# Shaping a minibinder against a Pandoraea dehydratase

The target is beta-hydroxyacyl-ACP dehydratase from Pandoraea.

Target sequence: MTATSHRWPPIGELLPHRAPMLLIDAVTAHDANSICVQATPDMHGWYADAQGDMPVHIVIELMAQAIAAHEALTRRLSGLPPAPGVLLGTRRLEATVTSLPGGRPVSVHATCVLRDDTGNGAYDCHVESDGESVVTATLKVHQPKDFSAFLLEHLT

Starting binder sequence: SYYYEFIYLKLFVPKSLIVGDTLKIPVEVVDEIVEITVDEDGEATVKSKKVKVVVAVFPEGDNLFVLIFIRIPNEDDN

Each effect rests on a prediction model's assessment of the interface, so structures and outcomes alike are computed, not measured.

## Around the target's His17 loop and Trp46

The first mutant changes binder glutamate 60, which rests against target Arg18, to glutamine. With this mutation, predicted affinity holds steady. Gln60 keeps the contact and adds a hydrogen bond to the Arg18 backbone, so the negative charge seems dispensable. The starting binder remains the template, the best design so far, on which each new mutant is built.

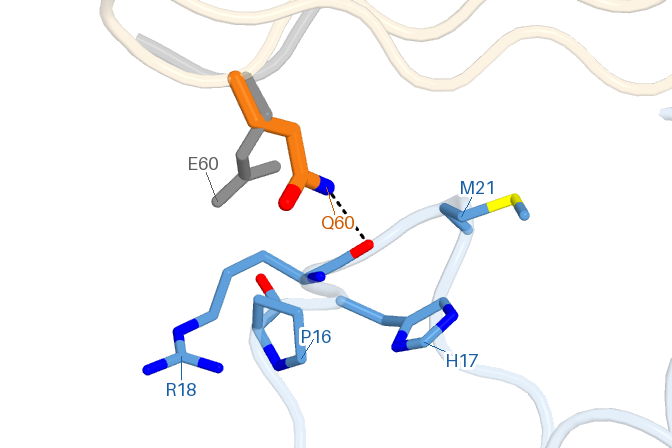
Glutamate 60 to glutamine near target Arg18, with the old side chain gray, the new one orange and target residues blue. Only one of the repeated predictions is pictured each time, with dashes for its possible hydrogen bonds; the description keeps to bonds found in a majority of the models.

The next mutant combines lysine 24 to asparagine with phenylalanine 65 to leucine. Lys24 touches target Thr156, while Phe65 lies against target Pro16, His17 and Met21. The predicted effect is a large loss of binding relative to the template. The model cannot place this binder reliably. Leucine may cover the target loop less well than a ring, but either mutation could be responsible.

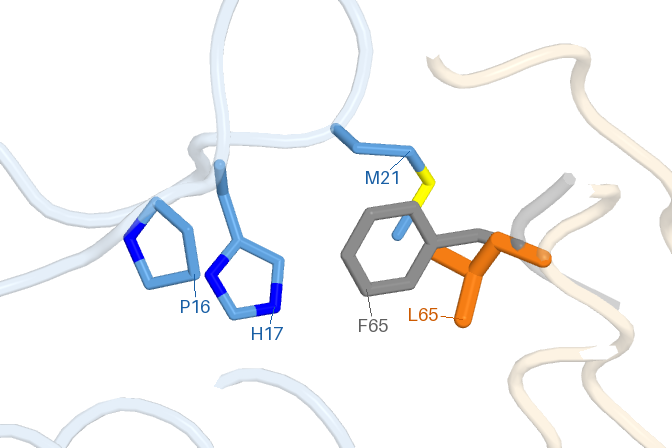
Phenylalanine 65 to leucine, beside target Pro16, His17 and Met21.

Leucine 67 to proline alters a binder strand residue that meets target Met21, Trp46 and Glu61. According to the model, this decreases binding. There is no dependable pose to inspect, but proline lacks a backbone amide hydrogen and probably disturbs the strand.

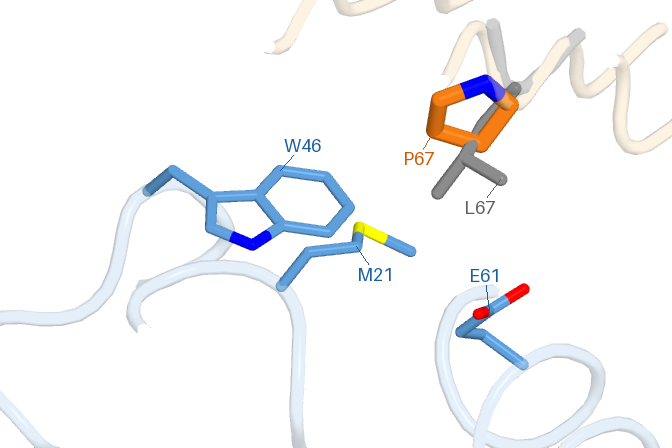
Leucine 67 to proline, with target Met21, Trp46 and Glu61.

Another mutant takes the same leucine 67 to lysine, along with tyrosine 8 to serine. Tyr8 touches target Ile60, Glu61 and Leu87, hydrogen-bonds to Glu61 and pairs its backbone with target Gly89. The computed verdict is sharply reduced binding, and the binder's position is uncertain. Losing a large ring and putting a charge near nonpolar side chains are both plausible causes.

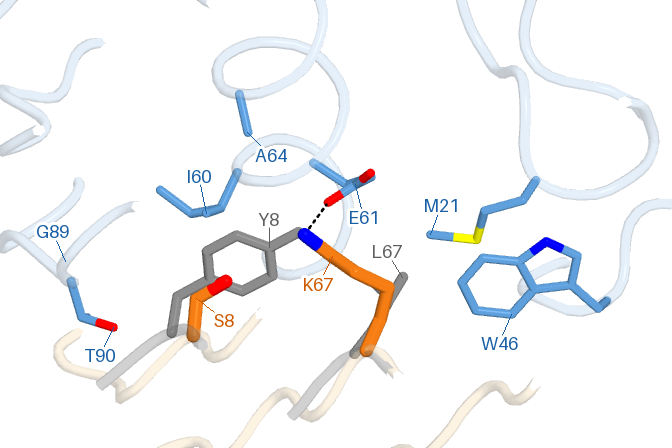
Tyrosine 8 to serine and leucine 67 to lysine, among target Met21, Trp46, Ile60 and Glu61.

Glutamate 5 to proline comes with phenylalanine 58 to histidine. Glu5 contacts target Arg91, and Phe58 sits on target Pro20, Met21 and Trp46. The binder bearing both is expected to stick far worse than the template. No reliable complex emerges; proline may distort the first strand, or histidine may be too polar for its hydrophobic surroundings.

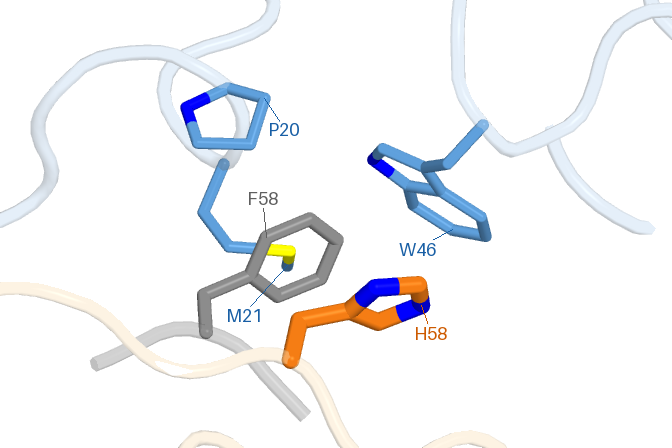
Phenylalanine 58 to histidine, facing target Pro20, Met21 and Trp46.

## Along the target strand from Thr90 to Ala95

Tyrosine 3 to arginine replaces a binder residue that hydrogen-bonds to target Arg92 and touches target Glu94. Should the binder carry it, affinity is predicted to stay level. Arg3 keeps only the Glu94 contact, suggesting that the bond to Arg92 contributes little.

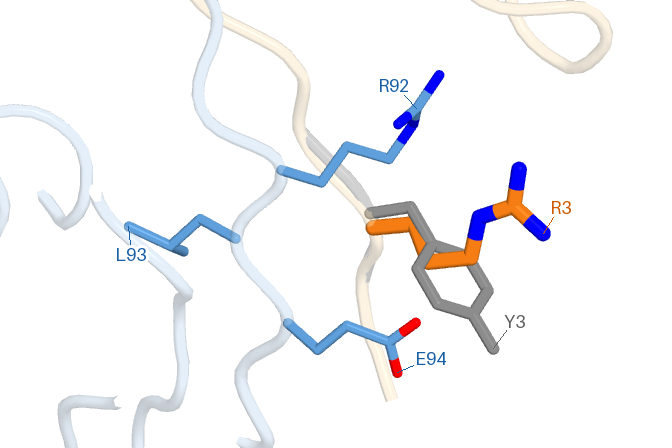
Tyrosine 3 to arginine, alongside target Arg92, Leu93 and Glu94.

The next mutant pairs tyrosine 2 to tryptophan with leucine 67 to lysine. Tyr2 lies along target Ala95 through Thr98, with a backbone hydrogen bond to Ala95; Leu67 meets target Met21, Trp46 and Glu61. The modelled effect is much weaker engagement, with no trustworthy pose. Both mutants containing Lys67 fare badly, which casts suspicion on lysine without isolating it.

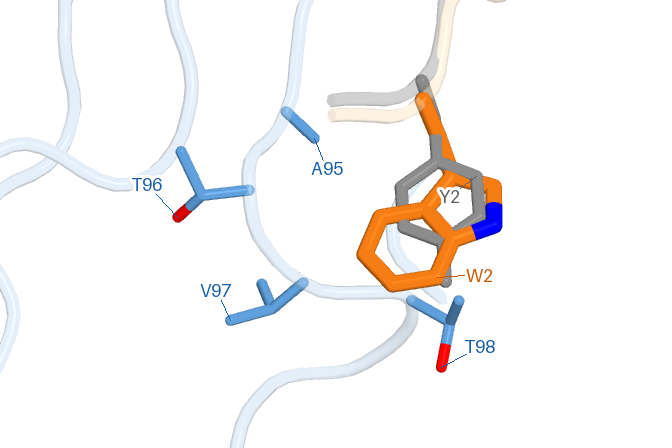
Tyrosine 2 to tryptophan, near target Ala95 through Thr98.

Tyrosine 2 to proline revisits that site, together with isoleucine 25 to tryptophan at a binder position with no consistent target contact. The model indicates a large decrease in binding and leaves the placement unresolved. Proline could disrupt backbone pairing with target Ala95, while bulky tryptophan could strain the binder's own fold.

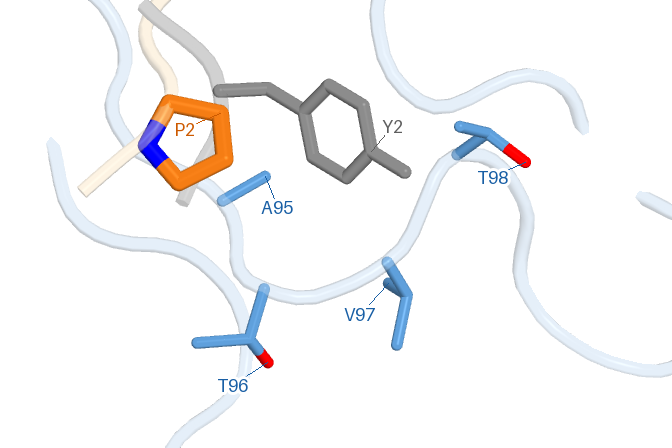
Tyrosine 2 to proline, with target Ala95, Thr96, Val97 and Thr98.

Tyrosine 3 to valine again removes the ring beside target Arg92 and Glu94. The computed verdict is essentially unchanged binding, and the starting binder is still the template. Val3 touches Arg92 without a hydrogen bond. Since aromatic, charged and small branched residues all perform similarly, this side chain appears to matter little.

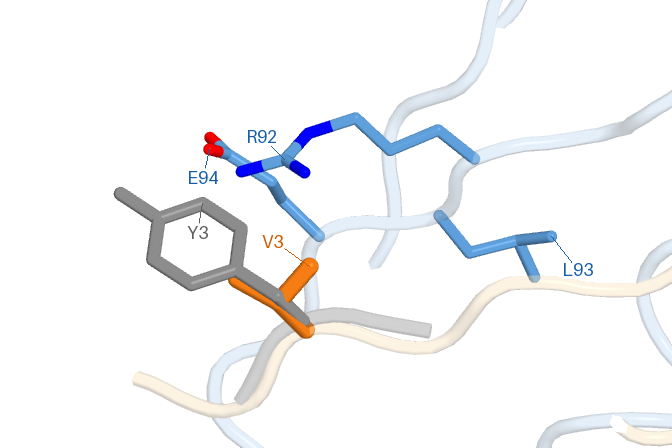
Tyrosine 3 to valine, next to target Arg92, Leu93 and Glu94.

## The target helix around His57

Phenylalanine 6 to tyrosine is combined with alanine 56 to tyrosine. Phe6 contacts target His57 and Ile60, while Ala56 touches only target Trp46. This binder is predicted to stick better, and it becomes the template.

Tyr6 preserves the old contacts and shows a backbone hydrogen bond with target Arg91. Tyr56 keeps Trp46, reaches target Ile58 and hydrogen-bonds to His57, although binder Phe65 and Leu67 lose some contact. Filling space that alanine cannot reach is an attractive explanation, but neither mutation is tested alone.

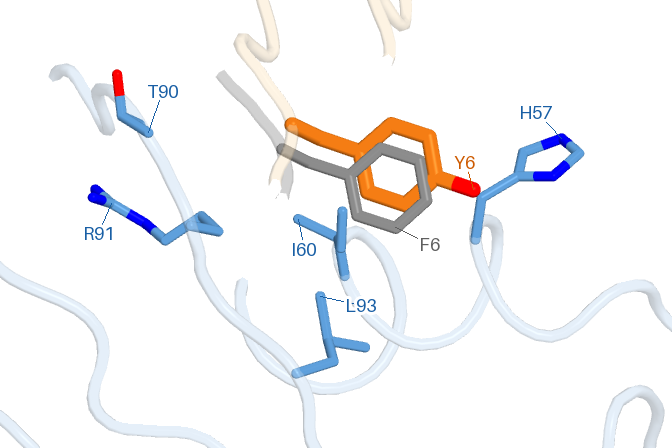
Phenylalanine 6 to tyrosine, near target His57, Ile60 and Arg91.

## The target's C-terminal end

Aspartate 21 to arginine changes a binder loop residue that has no stable contact with the target. With this mutation, predicted affinity rises, and Arg21 joins the template. It reaches target Leu155 and Thr156, while binder Val13 gains contact with target Leu151, and binder Leu17 with Leu151 and Leu155. The longer side chain may help the target's tail settle against the binder.

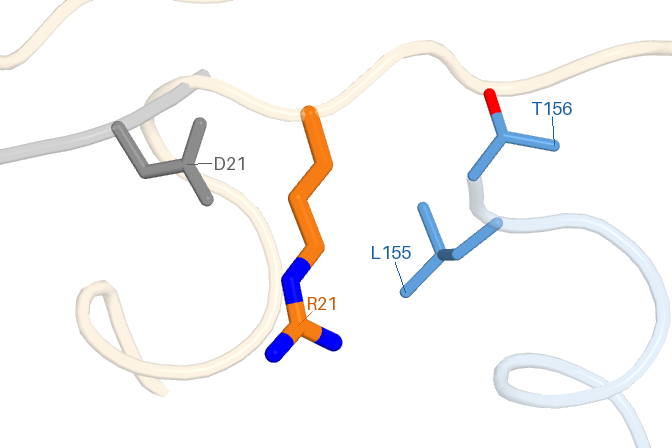
Aspartate 21 to arginine near target Leu155 and Thr156, with the old binder laid onto the new pose.

Leucine 17 to glutamate puts a charge where the binder touches target Leu151, Leu152 and Leu155. Modelled engagement is comparable to that of the template, which keeps leucine. Glu17 only grazes Leu155, so these loop contacts seem less important than their hydrophobic character would suggest.

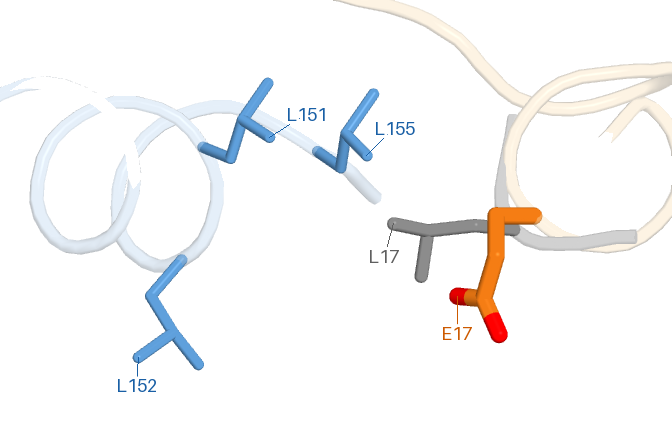
Leucine 17 to glutamate, beside target Leu151, Leu152 and Leu155.

## Across the binder's strands

Tyrosine 6 to threonine accompanies lysine 24 to tyrosine. Tyr6 rests on target His57 and Ile60; Lys24 touches target Thr156 and pairs its backbone with target His154. According to the model, binding decreases greatly. Tyr24 retains the lysine's contacts, whereas Thr6 loses His57. That points toward the missing ring at position 6, though a cost at position 24 cannot be excluded.

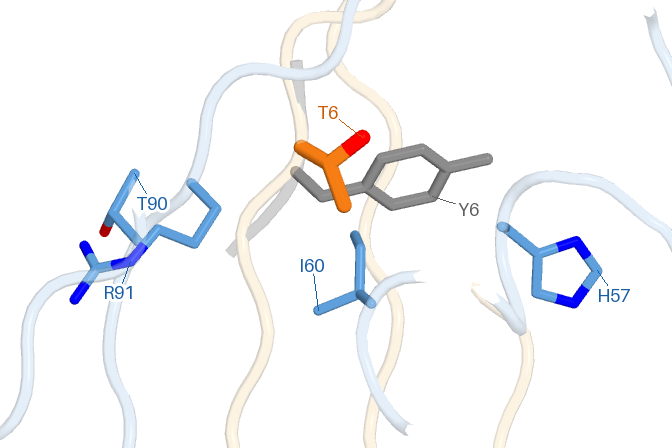
Tyrosine 6 to threonine, with target His57, Ile60, Thr90 and Arg91.

The next mutant carries tyrosine 3 to histidine and phenylalanine 69 to threonine. In this template, Tyr3 hydrogen-bonds to target Glu94, and Phe69 lies against target His57, Ile58 and Ile60. The predicted verdict is reduced binding. His3 keeps the Glu94 bond, but Thr69 merely brushes His57. Given the tolerance of position 3, lost packing against the helix is the likelier cause.

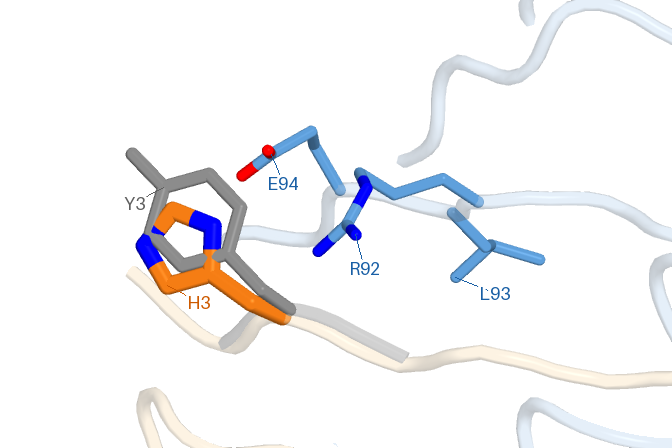
Tyrosine 3 to histidine, alongside target Arg92, Leu93 and Glu94.

Phenylalanine 12 to tyrosine adds a hydroxyl to a binder ring that just skims target Phe147. This binder is expected to stick about as well as the template, and the mutation is not kept. Tyr12 is equally peripheral, which probably leaves the hydroxyl little to do.

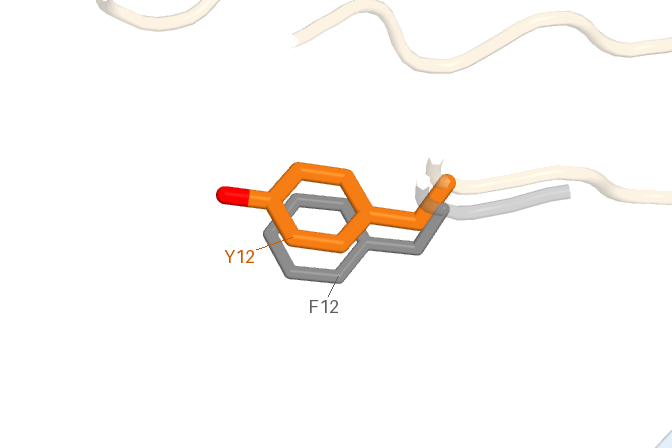
Phenylalanine 12 to tyrosine, with no target residue close enough to draw.

Phenylalanine 58 to valine shrinks the binder side chain facing target Pro20, Met21 and Trp46. With valine there, computed affinity rises, and this mutant becomes the template. Val58 touches the same residues, so its contacts do not explain the gain. Valine suits strands and may fit more comfortably while staying nonpolar, unlike the histidine tried earlier.

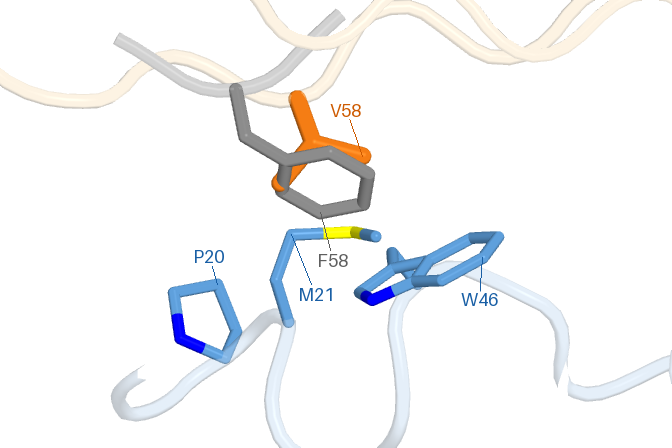
Phenylalanine 58 to valine, against target Pro20, Met21 and Trp46.

## The whole interface

The best design carries phenylalanine 6 to tyrosine, aspartate 21 to arginine, alanine 56 to tyrosine and phenylalanine 58 to valine. It is predicted to bind far better than the starting binder, with a confidently modelled interface.

Final binder sequence: SYYYEYIYLKLFVPKSLIVGRTLKIPVEVVDEIVEITVDEDGEATVKSKKVKVVVYVVPEGDNLFVLIFIRIPNEDDN

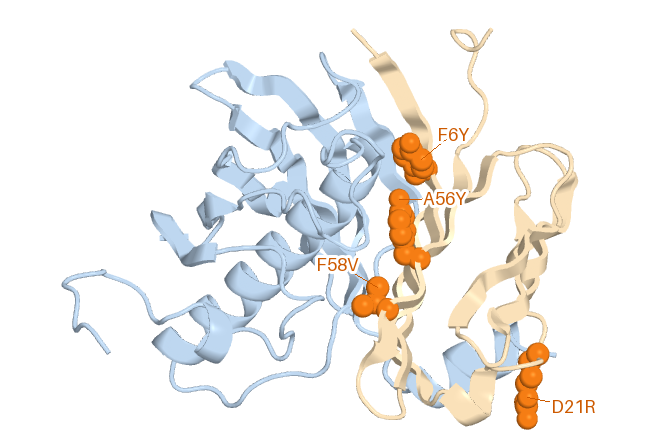
The final complex, with the target pale blue, the binder pale orange and side chains that differ from the start as orange spheres.

The predictions favor a first binder strand that pairs its backbone with target Ala95, Leu93 and Arg91 through Tyr2, Tyr4 and Tyr6. Further along, binder Tyr8 hydrogen-bonds to target Glu61, and binder Lys10 forms a salt bridge with it, though neither is tested alone.

Against the target's His57 helix, they favor aromatic side chains at binder positions 6, 56 and 69, judging from paired mutations. Around target Met21 and Trp46, they favor nonpolar binder residues: compact Val58, Leu67 and probably Phe65. At the target's tail, binder residues 22 to 24 supply backbone bonds and packing. Arginine is preferred to aspartate at binder position 21, although its direct contacts do not persist in the final model.

Binder positions 3, 12, 17 and 60 tolerate the substitutions tried. The changes to avoid, as far as these predictions can separate them, are proline in the contacting strands, a charge at position 67, and small polar residues in place of the rings at positions 6, 8 and 69.